Fitting a Minibinder to a Bacterial MOSC Domain

How do you grip a surface that is part grease and part charge? Our target, a bacterial MOSC domain-containing protein, offers strands and loops where valines, isoleucines and prolines sit among acids and arginines. A binder has to cover the hydrophobic patches while finding partners for the polar groups it takes away from water.

Target sequence: MVPLSFDVLERELRSLSAPPRDIGVVRKLVRRLPAEGRECPESVVLDADRGLIGDQWAAGKANPEAQVTVMRADVASVMCRGGEYEVLGDNLFVELDTSASNLPPGTRIRVGVVECEVTPKPHTGCHKFSRRVGADALALTRTPEWKPQNLRGVHLRVLRSGRVAVGDAIVVESRP

Starting design, a helical minibinder of 63 residues: GIERKFEYLVRILRIMANMTLEKIERTGSLERIEEYVERFIASARELIDFFEREVRKDRRRRQ

Predicted complex (target, then binder):
Amino acid sequence: MVPLSFDVLERELRSLSAPPRDIGVVRKLVRRLPAEGRECPESVVLDADRGLIGDQWAAGKANPEAQVTVMRADVASVMCRGGEYEVLGDNLFVELDTSASNLPPGTRIRVGVVECEVTPKPHTGCHKFSRRVGADALALTRTPEWKPQNLRGVHLRVLRSGRVAVGDAIVVESRP
Amino acid sequence: GIERKFEYLVRILRIMANMTLEKIERTGSLERIEEYVERFIASARELIDFFEREVRKDRRRRQ
């Protein structure tokens, strides 16, 4: 699978409909397993102490500011050329504007019945991301034009535990 | 404006509905079908309530 070039990627991203800012939908849930395994369950528990239950976060450093990751599903689809995008390793793929202006740190988000908060830890591309979708995708996310949109995603901390299913609403409840 | 917000409402609602139909199509369990429909209703209500609040905000701004 050949990565998209910078120019093609930029054109595809510009053609996407503007994401909703205040209420959207959960498109895919991903549990990260050992050896880069992925499960895409229909529903999961997001837990205040353990994050997405069964996810590798709790087995590793368990950084509380990186408990749950969120990425736009439409962006993920473009970067993976319309193929399966759970390989990117985010927990939640959503239809929602993840930009810095929409989801500043401290923003309260409810995912289904689960209360969360956007953390200040940036969700930035890494060597694994670049390997999976190409160096041009990583470079694009760092440009002055695209960087504020947080195309790689944002981090959440779970404040009140609960079960989330694919198709649940994701709601911005308040912004600082 | 309100026109663009309504377009978002319709788009998101369509996504929610299609996902629910896909789940129903894959299951043979009546209990699971009821569960999927109940979750769809809850999510759609949130979406509709949000849109209603936005309509009220626009009305207040014009007064």

Every structure and binding effect here is a computer prediction, not a measurement. Each mutant is compared with the baseline, the best design so far.

1. Q: Would E to W at position 46 disrupt binding? A: Yes, it is predicted to disrupt it severely. E46, on the binder's second helix, forms a salt bridge with target R110. The mutant cannot be placed reliably, so its contacts offer no explanation, but the large, rigid ring may fit poorly here.

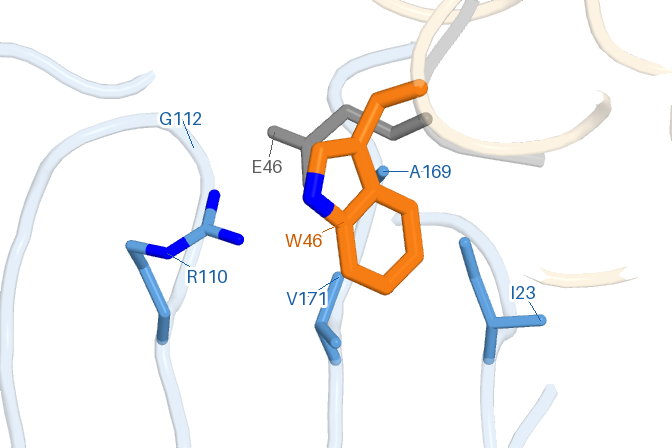
E to W at position 46, overlaid on the baseline pose near target R110, G112 and V171, with the old side chain gray, the new one orange and target residues blue. The close-ups each come from a single predicted structure, whose polar contacts are dashed; the text goes by what most predictions agree on, which may be fewer bonds.

2. Q: Does Y to K at position 8 make this a weaker binder? A: Yes, much weaker in the model. Y8, on the first helix, rests against target A18 and P20 and hydrogen-bonds to the A18 backbone. Lysine makes no lasting contact. Aromatic rings pair well with proline, and a flexible, charged chain is probably a poor substitute.

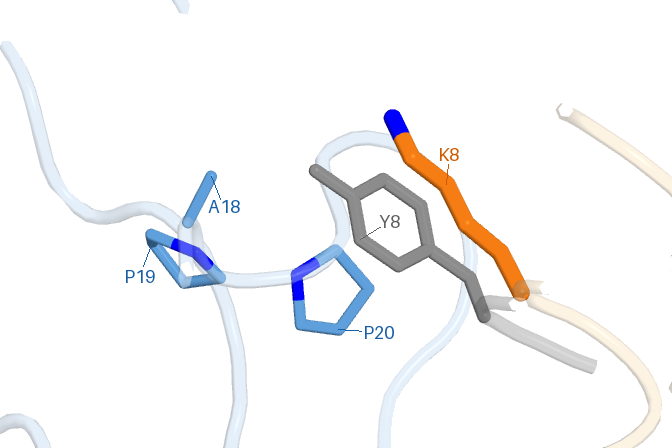
Y to K at position 8, with target A18, P19 and P20.

3. Q: Before I order K to S at position 23, does it hurt binding? A: Yes, predicted binding suffers. The binder's K23, on the first helix, lies against target E42 and V166, forming a salt bridge with the former and a hydrogen bond to the latter's backbone. Serine seems too short to reach. Binder R32 picks up E42 and binder S43 bonds to the G167 backbone, but binder R39 loses its salt bridge to D168.

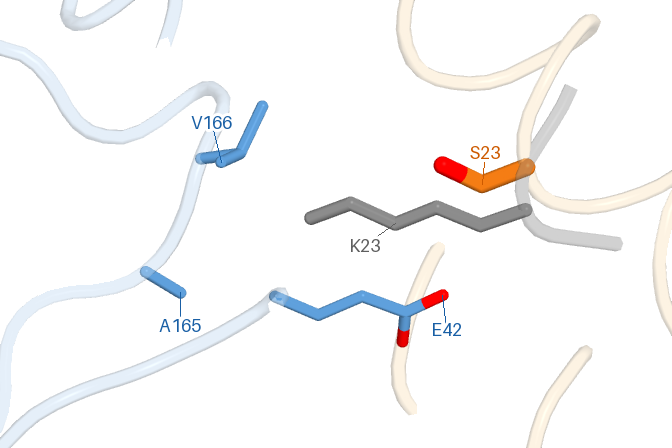
K to S at position 23, with target E42, A165 and V166.

4. Q: Could you tell me whether L to Y at position 47 improves affinity? A: No, computed affinity drops sharply. L47, on the second helix, packs against target I23. Tyrosine keeps that contact, adds G24 and hydrogen-bonds to the backbone of G24 and V25, while binder M16 loses target A169. The gains do not explain the result, though the larger ring may crowd the interface.

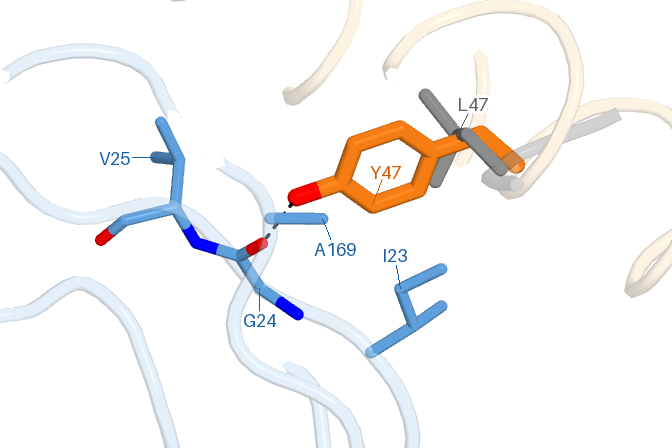
L to Y at position 47, with target I23, G24, V25 and A169.

5. Q: How does R to F at position 39 affect the thermodynamic favourability of binding? A: It is predicted to fall steeply. R39, on the second helix, lies against target A165 and forms a salt bridge with D168. Phenylalanine offers that acid neither charge nor hydrogen bonds, which may be why no dependable pose emerges.

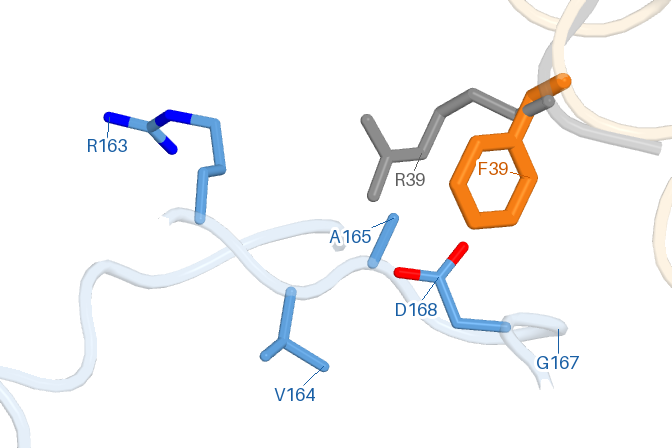
R to F at position 39, overlaid on the baseline pose near target A165 and D168.

6. Q: Would R to E at position 39 disrupt binding? A: Yes, modelled binding is badly disrupted, and the pose is again uncertain. The replacement swaps target D168's positive partner for another acid, which would be expected to repel it.

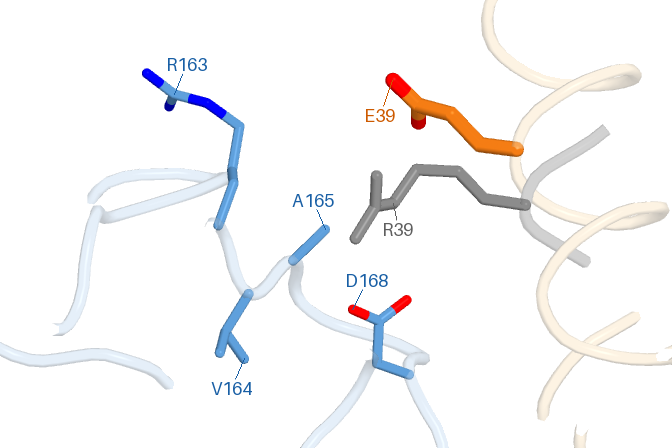
R to E at position 39, with target R163, A165 and D168.

7. Q: Does S to N at position 43 make this a weaker binder? A: No, a stronger one by prediction. S43, on the second helix, only grazes target G167, D168 and A169. Asparagine packs against D168 and hydrogen-bonds to both that residue and the A169 backbone, and binder Y8 gains a bond to the P19 backbone. The longer amide apparently reaches polar groups that serine cannot. This mutant becomes the baseline.

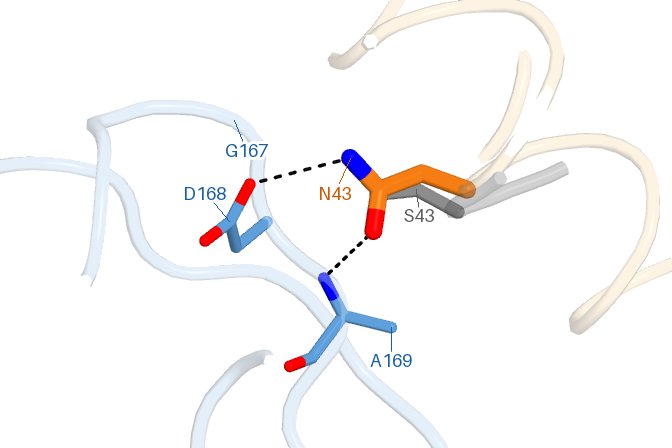
S to N at position 43, with target G167, D168 and A169.

8. Q: Before F to M at position 50 goes on the order sheet, does it hurt binding? A: Yes, predicted binding suffers greatly. F50, on the second helix, covers target D22 and I23. Methionine keeps I23 but trades D22 for V171, and binder I12 loses target P20. Hydrophobicity alone seems insufficient, so the flat ring's shape may matter.

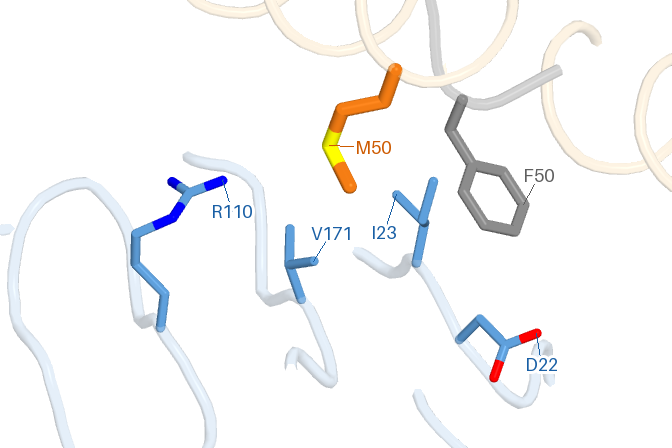
F to M at position 50, with target D22, I23 and V171.

9. Q: I'd be obliged to know: does A to R at position 42 improve affinity? A: No, computed affinity is about steady. Neither side chain at this second-helix position keeps contact with the target, so the new charge has little to act on. The baseline retains alanine.

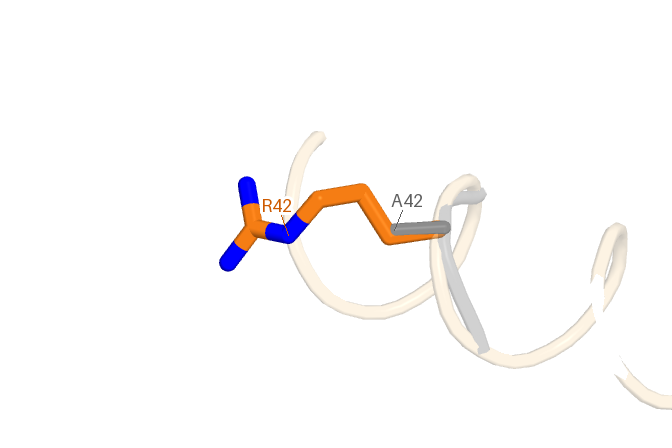
A to R at position 42, with no target residue near enough to draw.

10. Q: What does E to D at position 46 do to the favourability of binding? A: It goes down in the model. Aspartate preserves the salt bridge with target R110, while binder Y8 loses its bond to the P19 backbone. Keeping the charge pair is evidently not enough, and the shorter chain may suit this spot less well.

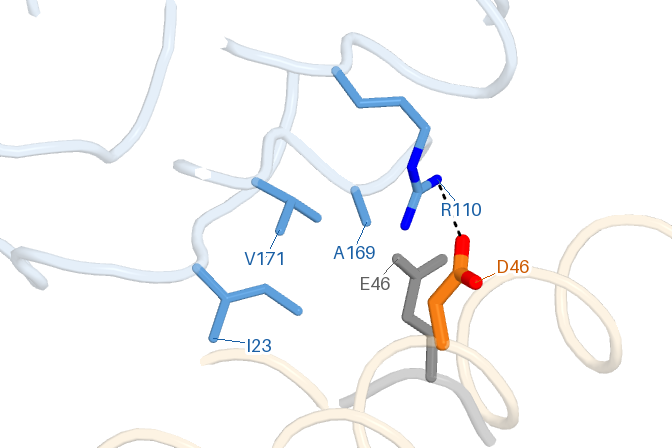
E to D at position 46, with target R110, A169 and V171.

11. Q: Would R to M at position 39 disrupt binding? A: Yes, the predicted damage is severe, with no trustworthy pose. Methionine is long and flexible like arginine but cannot form a salt bridge with target D168, suggesting that reach alone will not do.

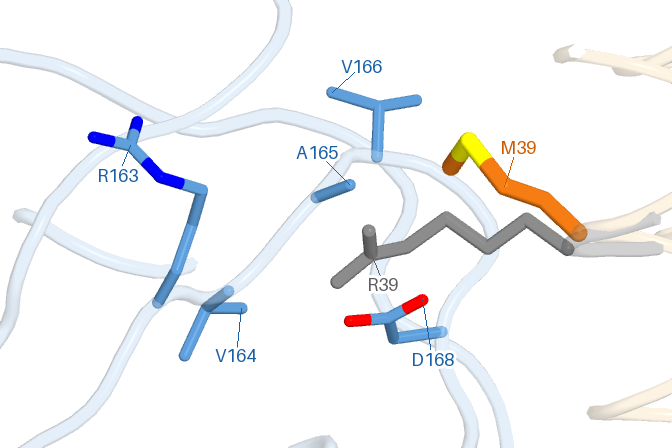
R to M at position 39, with target A165, V166 and D168.

12. Q: Does R to K at position 39 weaken the binder? A: Yes, it is predicted to be far weaker. Lysine keeps the salt bridge with target D168 but loses the packing on A165. Binder N43 trades its hydrogen bond to D168 for one to the G167 backbone, and binder Y8 loses its bond to A18. At target E42, binder K23 stops packing and binder R26 gains a salt bridge. The site seems to need arginine's broad, flat guanidinium group as well as its charge.

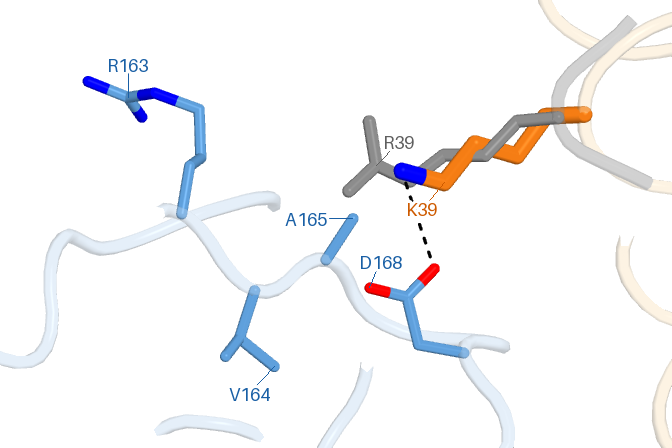
R to K at position 39, with target R163, A165 and D168.

13. Q: Before I order R to M at position 4, does it hurt binding? A: No, it is essentially neutral in the model. Neither residue holds a contact from this spot early in the first helix. Binder Y8 loses its bond to the target's P19 backbone, at little apparent cost. The baseline keeps R4.

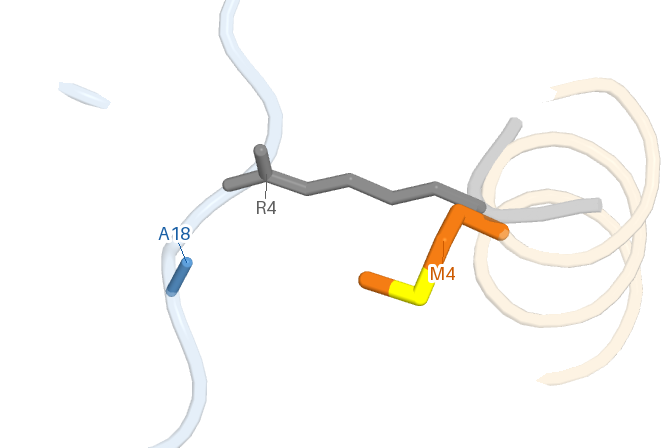
R to M at position 4, with target A18.

14. Q: Would you tell me whether E to R at position 46 improves affinity? A: Yes, predicted affinity improves greatly. The salt bridge with target R110 disappears, and arginine lies against G112 instead. The first helix's contacts shift too: binder K5 pairs with target D22, and binder L9 and I12 gain target I23. Meanwhile binder Y8 gives up its A18 packing and P19 bond, and binder I15 loses V25. A long, non-acidic side chain may let the whole binder settle better. This mutant becomes the baseline.

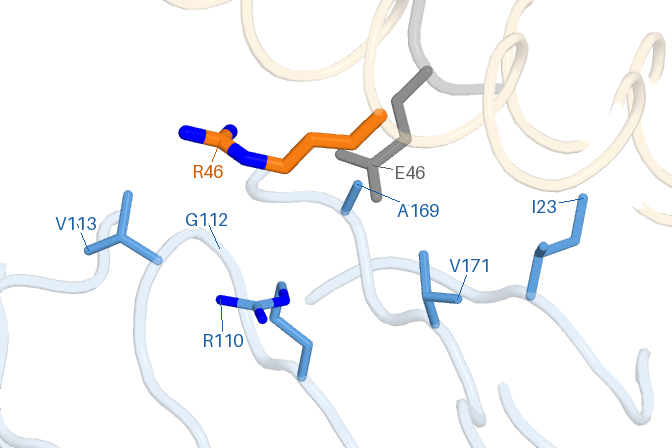
E to R at position 46, with target R110, G112 and V171.

15. Q: How is the favourability of binding affected by R to M at position 46? A: It is computed to be about the same. Methionine swaps the contact with target G112 for packing on R110, A169 and V171, while binder M19 loses target G167. Positive charge therefore looks unnecessary here, and what the two residues share is a long, flexible chain without an acid. R46 stays in the baseline.

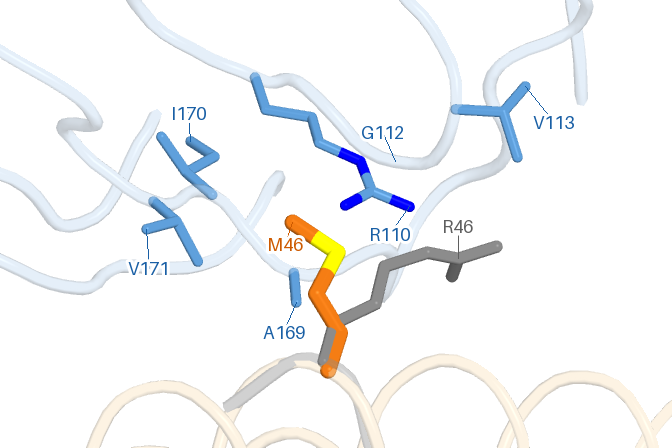
R to M at position 46, with target R110, G112, A169 and V171.

16. Q: Would R to E at position 39 disrupt binding now that the baseline carries N43 and R46? A: Yes, the predicted disruption is again severe, and no reliable pose is found. The gains elsewhere apparently cannot make up for removing the arginine that contacts target A165 and D168.

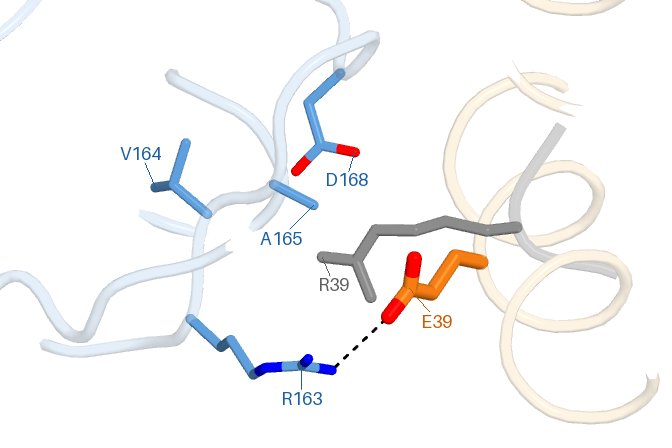
R to E at position 39, with target R163, V164, A165 and D168.

The best design overall carries two replacements, S to N at position 43 and E to R at position 46. It is predicted to bind far better than the start, with a confidently modelled interface.

Final design: GIERKFEYLVRILRIMANMTLEKIERTGSLERIEEYVERFIANARRLIDFFEREVRKDRRRRQ

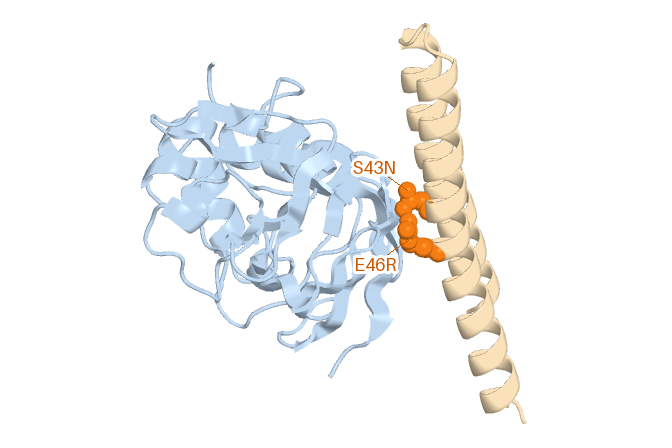
The final complex, with the target pale blue, the binder pale orange and the side chains that differ from the start as orange spheres.

So what does this target want? On the binder's first helix, the predictions favor tyrosine at 8 against the target's A18 to P20 loop, and lysine at 23, which reaches the V166 backbone. Binder L9, I12, I15, M16 and M19 supply hydrophobic packing, while K5 and R11 pair with target D22 and E95, though none of these is varied here.

On the second helix, the predictions favor arginine at 39 and asparagine at 43, both engaging target D168, plus leucine at 47 and phenylalanine at 50 over target I23. Position 46 does best with a long, flexible side chain such as arginine or methionine. Positions 4 and 42 tolerate the replacements tried.

The predictions argue against giving up arginine at 39, even for lysine, and against acids or tryptophan at 46, tyrosine at 47, a short side chain at 23, or losing the rings at 8 and 50. They also caution against judging by polar contacts alone: extra hydrogen bonds at 47 accompany a large predicted loss, while giving up a salt bridge at 46 can accompany a large predicted gain.